# A nanobody against a Stage 0 sporulation protein A homolog

A phenylalanine in a loop of the target, a Stage 0 sporulation protein A homolog from Thermoanaerobacteraceae, offered both a packing surface and a backbone available for hydrogen bonding. The starting nanobody laid its CDR3 along this loop and the neighboring helices.

Target sequence: MSKILVVDDNKGICNLIEEIFRIDGHEVRSYTDISHFMEEIEDFVPDVGIFDLSMAKDMVKIINKVKRIHPNMKGIVMSADEPTEPLKNLPFIAKPFDILELKKLVYENLKQEMAV

Starting nanobody: QVQLVETGGGLVQPGGSLRLSCTASGFELYLAMSNWVRQAPGKGLEWLSGISGILGRTYYADSVKGRFTISRDNAKNTLYLQMNSLQPDDTAVYFCAKSTIMITSSGVVTPMDIWGQGTQVTVSS

Folding the sequences together gives this model.
């Protein structure tokens, strides 16, 4: 069981990602609003964070702040356009993508095998 | 090798029933959206029904709602379509198809990308 964070302003995307990982027994929290997310992040310790880069103009600063709060979190970036120089060392996945590609990437970063 | 194979088609009298099966290999049905689609003689493709994800939510076109039932057996990796009250205009080739679940910049889409070869259903007196 792992703790997964999703930050994306599209509710449908958040709901899909929640469903895919909750079915495997993970705890998932998703946020469509940056202010609400920042109010709660200190009280949730994620193992992996999945961030939509297009959600805010300063998303790089927000991700870096979250990594300081939770230094053991692995960050993954979702982006329609690539690349972003300050985030080049994080795993990323370019939209459009198959949800199973995201699932594989998350598990690579959790070092936990997917249920068969 | 990813494959879908339909079975169970045939000739049936009006008002009759038929159950179609679609067995998948090379992927797990519950990780995708699975669909039934038909093509009547001289017509285009008509989506009939779908079943999604591990929760197995079911969806139906208005033209078959109440007469057709989609279901899935995950242990056999097999999709079913129970067709009741069949009429001559249900005569078609019936396909099962897998949708890929895609995240796009505008949201979630589910294009159908893997198709079976189809099974013929003929409703005639």

All structures and effects on binding came from computational predictions of the interface, and none was measured. Numbering is sequential along each chain, and all edits were made in the binder.

## The CDR3 strand and its CDR2 flank

The first candidate, Ile54Met/Met102Asp/Val108Phe, changed binder residues that touched, respectively, target Ile23, the Pro96–Asp98 loop, and Ile13 and Leu16. Under these edits, predicted binding was far worse. No reliable pose emerged. Placing an acid beside target Asp98 may have contributed.

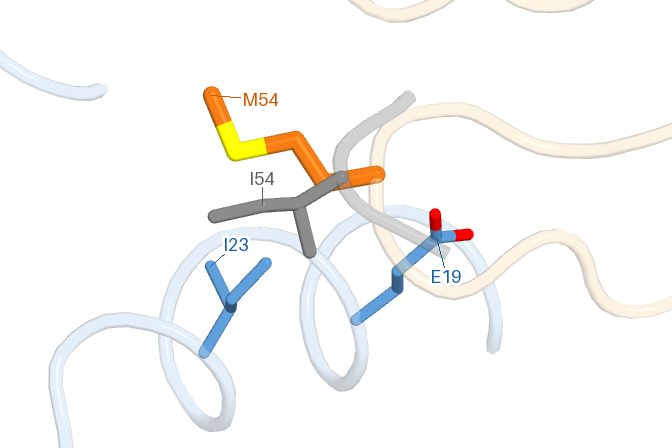
Ile54Met near target Glu19 and Ile23, with the old side chain gray, the new one orange and target residues blue. Each close-up shows one of several predicted models, with close polar atoms joined by dashes; the text follows the consensus of the predictions, so the two can differ.

Ile101Arg/Ile103Arg/Thr104Arg altered the middle of CDR3. Both isoleucines had packed against target Leu16 and Ile99 and paired with the target backbone, while Thr104 met target Pro96. The bottom line was far poorer predicted binding. The complex could not be modelled with confidence, plausibly because long, charged side chains suited this largely nonpolar surface badly.

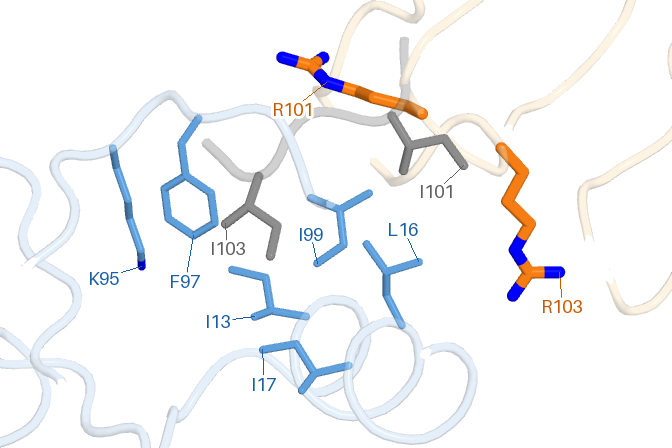
Ile103Arg and Ile101Arg laid onto the earlier pose, near target Ile13, Leu16, Phe97 and Ile99.

Ile54Arg/Ser105Ala/Ser106Asp replaced the contact with target Ile23 and two serines that only grazed the target. The computed verdict was detrimental. Binder Arg54 still met target Ile23 and hydrogen-bonded to the Glu19 backbone, while binder Thr100 traded packing against target Asp98 for a hydrogen bond. These contacts did not explain the decline.

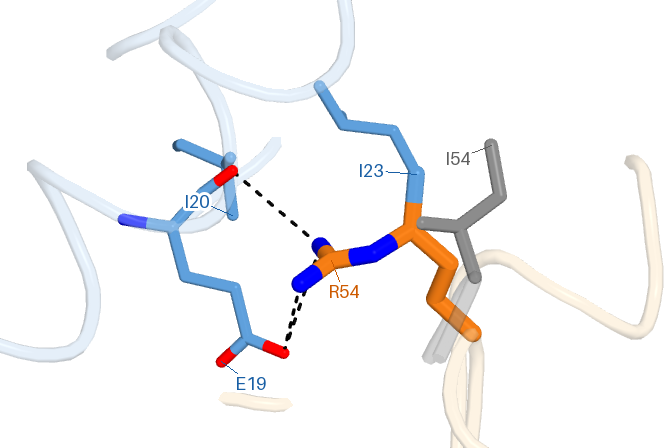
Ile54Arg beside target Glu19, Ile20 and Ile23.

Ile54Leu/Met102Lys/Ile103Ser was built from the running best, still the starting design, where Ile54 touched target Ile23, Met102 lay along the loop and Ile103 reached target Ile13, Ile17 and Phe97. It was predicted to be much the weaker binder. Its placement was uncertain, and serine was probably too small and polar to replace Ile103.

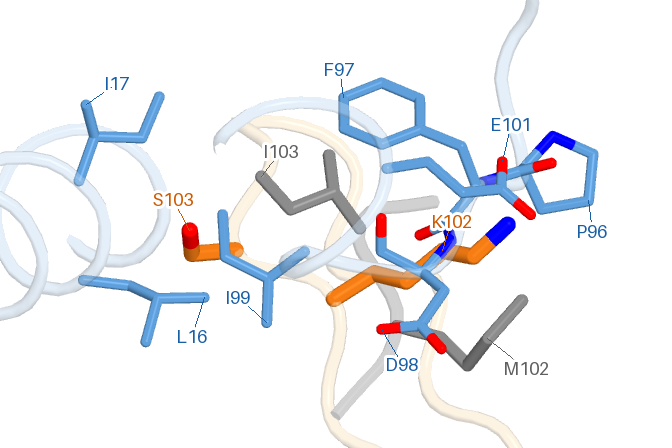
Ile103Ser and Met102Lys laid onto the earlier pose, near target Ile17, Pro96, Phe97 and Asp98.

Leu55Trp/Met102His/Ser105Trp put rings where the binder had touched target Glu19, the Pro96–Asp98 loop and, faintly, Ala80 and Lys95. For this candidate, modelled affinity declined sharply. With no dependable pose, the cause remained unclear.

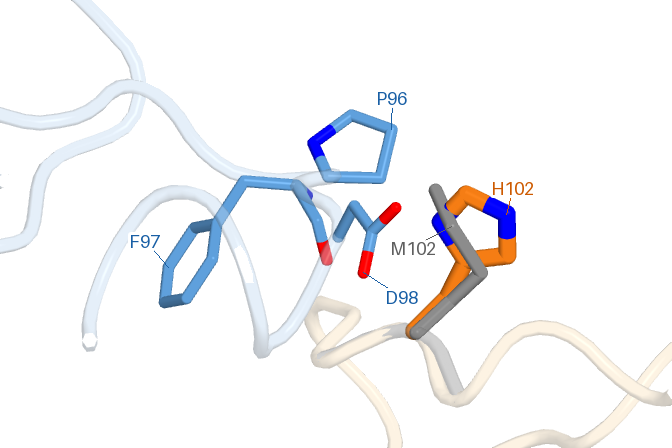
Met102His beside target Pro96, Phe97 and Asp98.

Leu55Tyr/Met102Tyr/Ile103Met changed the contacts with target Glu19, the loop and the nonpolar patch around Ile13. The edits made expected binding much weaker. No convincing complex formed. Flexible methionine may have fitted position 103 less well than a β-branched residue, though that edit was not isolated.

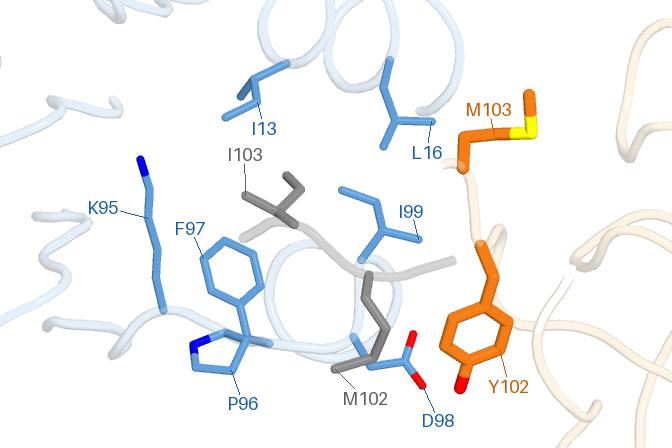
Ile103Met and Met102Tyr laid onto the earlier pose, near target Ile13, Phe97 and Asp98.

Thr100Gly/Ile101Val/Thr104Asn replaced residues resting against target Asp98, Leu16 and Ile99, and Pro96, respectively. Under these edits, predicted binding was far worse. The pose was unresolved. Glycine may have loosened the strand while valine offered less packing surface.

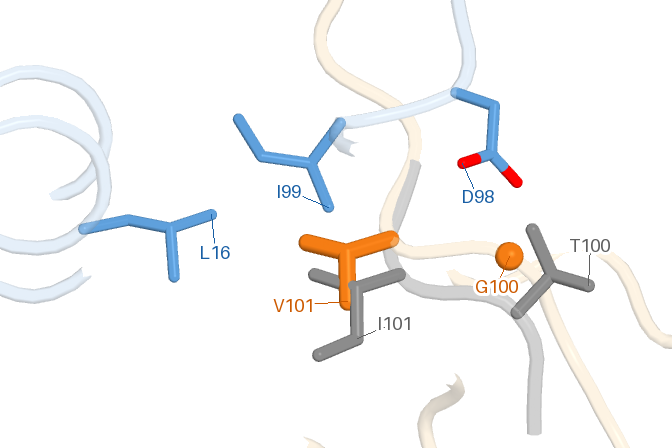
Ile101Val and Thr100Gly near target Leu16, Asp98 and Ile99.

## The helical face

Leu31Asp/Ile54Trp/Ile101Tyr spanned all three CDRs. Binder Leu31 had only brushed target Leu100 and Lys103, Ile54 had touched target Ile23, and Ile101 had met target Leu16 and Ile99. The computed verdict was strongly beneficial, and this candidate became the running best.

Asp31 now packed against target Leu100, and Trp54 covered target Ile20 as well as Ile23. Tyr101 kept its predecessor's packing and backbone bond, although binder Ile103 lost target Leu16. The aromatic rings probably covered the nonpolar helices more fully, but no edit could be credited alone.

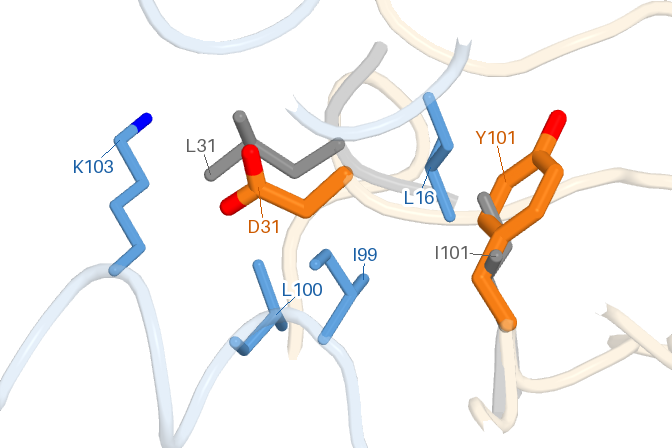
Ile101Tyr and Leu31Asp near target Leu16, Ile99, Leu100 and Lys103.

Asp31Leu/Trp54Pro/Tyr101Ile changed those same positions, then in contact with target Leu100, Ile20 and Ile23, and Leu16 and Ile99. The result was far poorer predicted binding. Leu31 lost target Leu100, Pro54 met target Glu19 and Ile23 but missed Ile20, and a backbone hydrogen bond between binder Ser106 and target Asn10 disappeared. Reduced helix coverage was a likely cause.

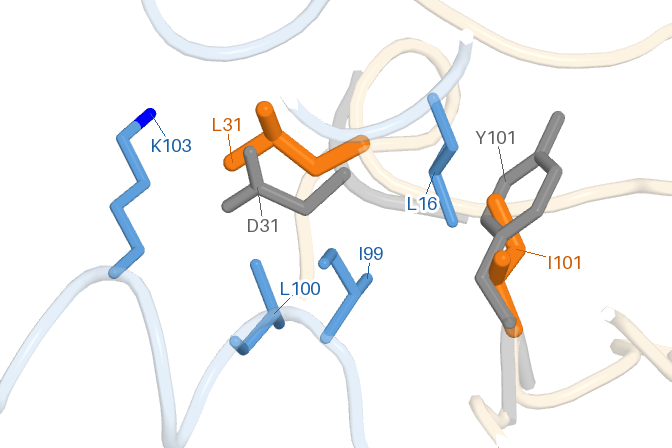
Tyr101Ile and Asp31Leu near target Leu16, Ile99, Leu100 and Lys103.

Asp31Leu/Leu55Arg/Val108Pro was built from the running best, altering contacts with target Leu100, Glu19 and Ile23, and Ile13 and Leu16. It was modelled as much the weaker binder. Arg55 formed a salt bridge with target Glu19 but left Ile23, Pro108 exchanged target Leu16 for Gly12, and Leu31 again lost target Leu100. Although binder Trp54 picked up target Leu16, the new contacts apparently did not repay the lost packing.

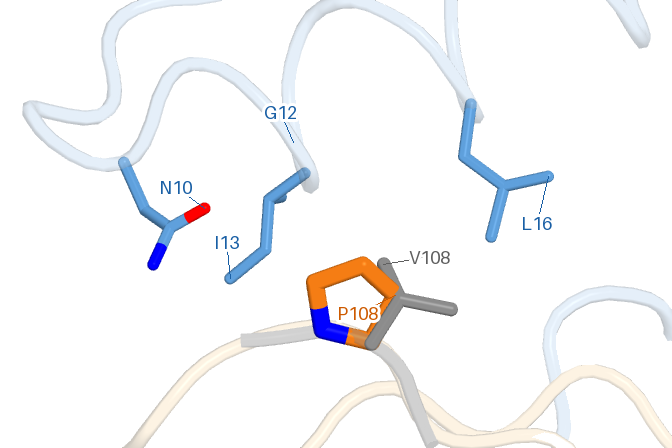
Val108Pro near target Asn10, Gly12, Ile13 and Leu16.

## The Phe97 loop and its surroundings

Ser52Thr/Met102Tyr/Ile103Val changed a CDR2 residue with no stable target contact and two CDR3 residues that touched target Phe97 and its neighbors. For this candidate, predicted affinity improved, making it the running best.

Tyr102 lay against target Phe97 and Asp98, without Pro96. Val103 kept target Ile13, Lys95 and Phe97, including the backbone bond, but gave up Ile17 and Ile99. Thr52 still lacked a stable contact, and binder Leu55 gained a backbone hydrogen bond with target Glu19. The smaller β-branched residue may have let the strand settle, though the contacts did not clearly explain the gain.

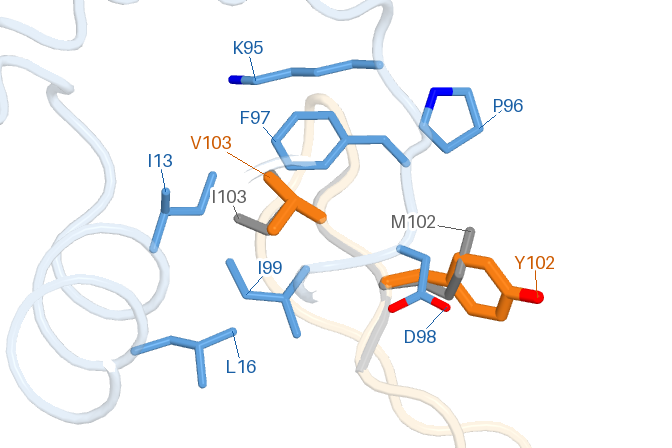
Ile103Val and Met102Tyr near target Ile13, Lys95, Phe97 and Asp98.

Asp31Leu/Trp54Ile/Tyr101Ile restored starting residues opposite target Leu100, the Leu16–Ile23 helix and Ile99. The edits made computed binding much weaker. Leu31 and Ile101 kept their positions' contacts, but Ile54 exchanged target Leu16 for Glu19. Binder Leu55 lost target Ile23, and binder Arg57 lost its salt bridge to target Glu19, suggesting that the replaced trio had also helped seat CDR2.

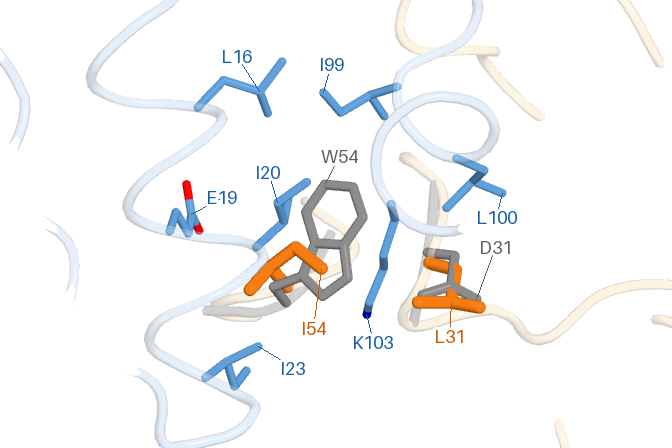
Trp54Ile and Asp31Leu near target Leu16, Ile20, Ile23 and Leu100.

Asp31Val/Tyr102Phe/Val103Trp changed residues touching target Leu100, Phe97 and Asp98, and Ile13, Lys95 and Phe97. Under these edits, expected binding was far worse. The nanobody could not be placed reliably, perhaps because tryptophan was too large for position 103.

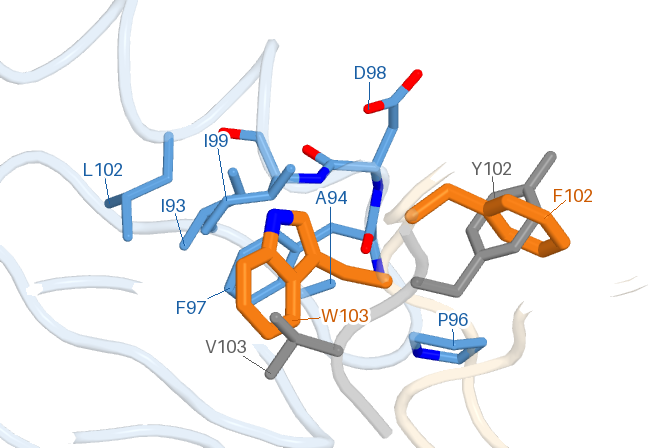
Val103Trp and Tyr102Phe laid onto the earlier pose, near target Pro96, Phe97, Asp98 and Ile99.

Leu55Ala/Thr104Glu/Gly107Ala altered packing against target Glu19 and Ile23, packing against Pro96, and faint contacts with Asn10 and Ile13. The bottom line was poorer predicted binding. Ala55 kept only its backbone bond, and Glu104 merely skimmed the target. The lost packing probably outweighed a new backbone hydrogen bond between binder Ser105 and target Lys95.

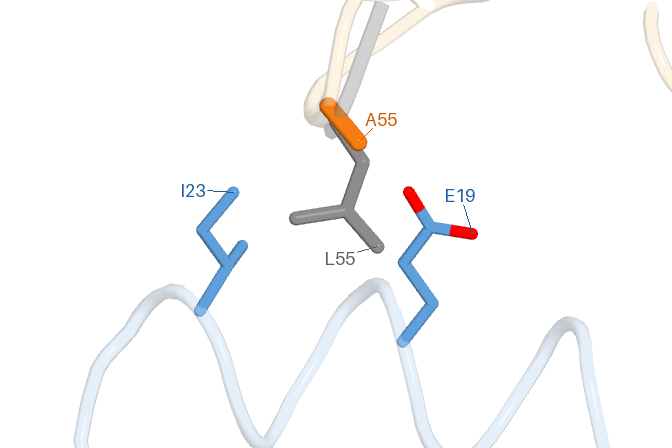
Leu55Ala beside target Glu19 and Ile23.

Tyr30Ile/Tyr101Ile/Tyr102Met removed a ring that grazed target Ile23 and two that covered target Leu16 and Phe97–Ile99. The computed verdict was strongly detrimental. Ile30 made no lasting contact, and binder Leu55 lost its backbone bond with target Glu19. Yet positions 101 and 102 kept their partners, Met102 added target Pro96, and Trp54 reached target Ile99, so the contacts explained little of the drop.

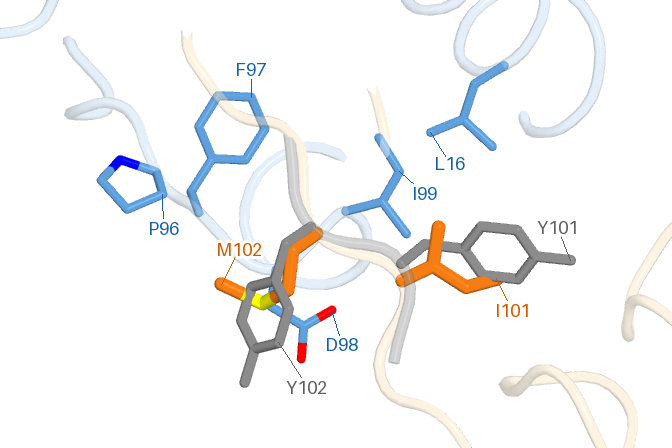
Tyr101Ile and Tyr102Met near target Leu16, Phe97, Asp98 and Ile99.

## The whole interface

The best design carried Leu31Asp/Ser52Thr/Ile54Trp/Ile101Tyr/Met102Tyr/Ile103Val. Its interface was confidently modelled, and its predicted binding was far better than at the start.

Final sequence: QVQLVETGGGLVQPGGSLRLSCTASGFELYDAMSNWVRQAPGKGLEWLSGITGWLGRTYYADSVKGRFTISRDNAKNTLYLQMNSLQPDDTAVYFCAKSTYYVTSSGVVTPMDIWGQGTQVTVSS

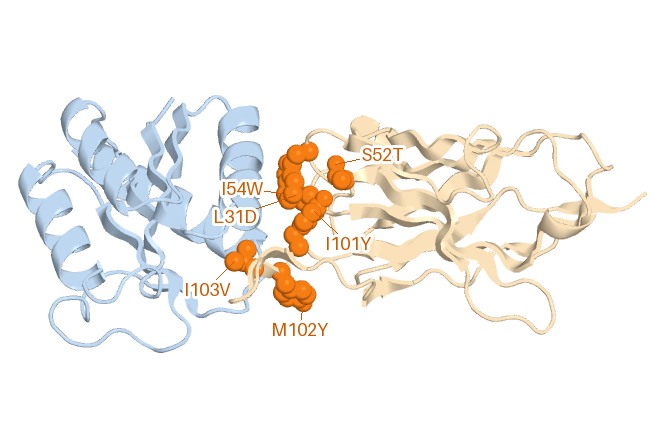
The final complex, with the target pale blue, the binder pale orange and side chains that differ from the start as orange spheres.

The predictions favored a CDR3 strand whose positions 101 and 103 paired with the backbone of target Ile99 and Phe97, with tyrosines at 101 and 102 and a compact, β-branched hydrophobe at 103. On the helices, they favored binder Trp54 across target Leu16, Ile20 and Ile23, supported by nonpolar Leu55 and Val108. Binder Asp31 against target Leu100, Arg57 against target Glu19, and threonines at 100 and 104 along the loop completed the main contacts.

The predictions disfavored candidates with charges at binder positions 101–104, a polar or bulky residue at 103, or smaller side chains in place of Trp54 and Tyr101. New polar bonds did not rescue candidates that lost packing. Because every edit came in a group, these preferences applied most securely to the combinations tried.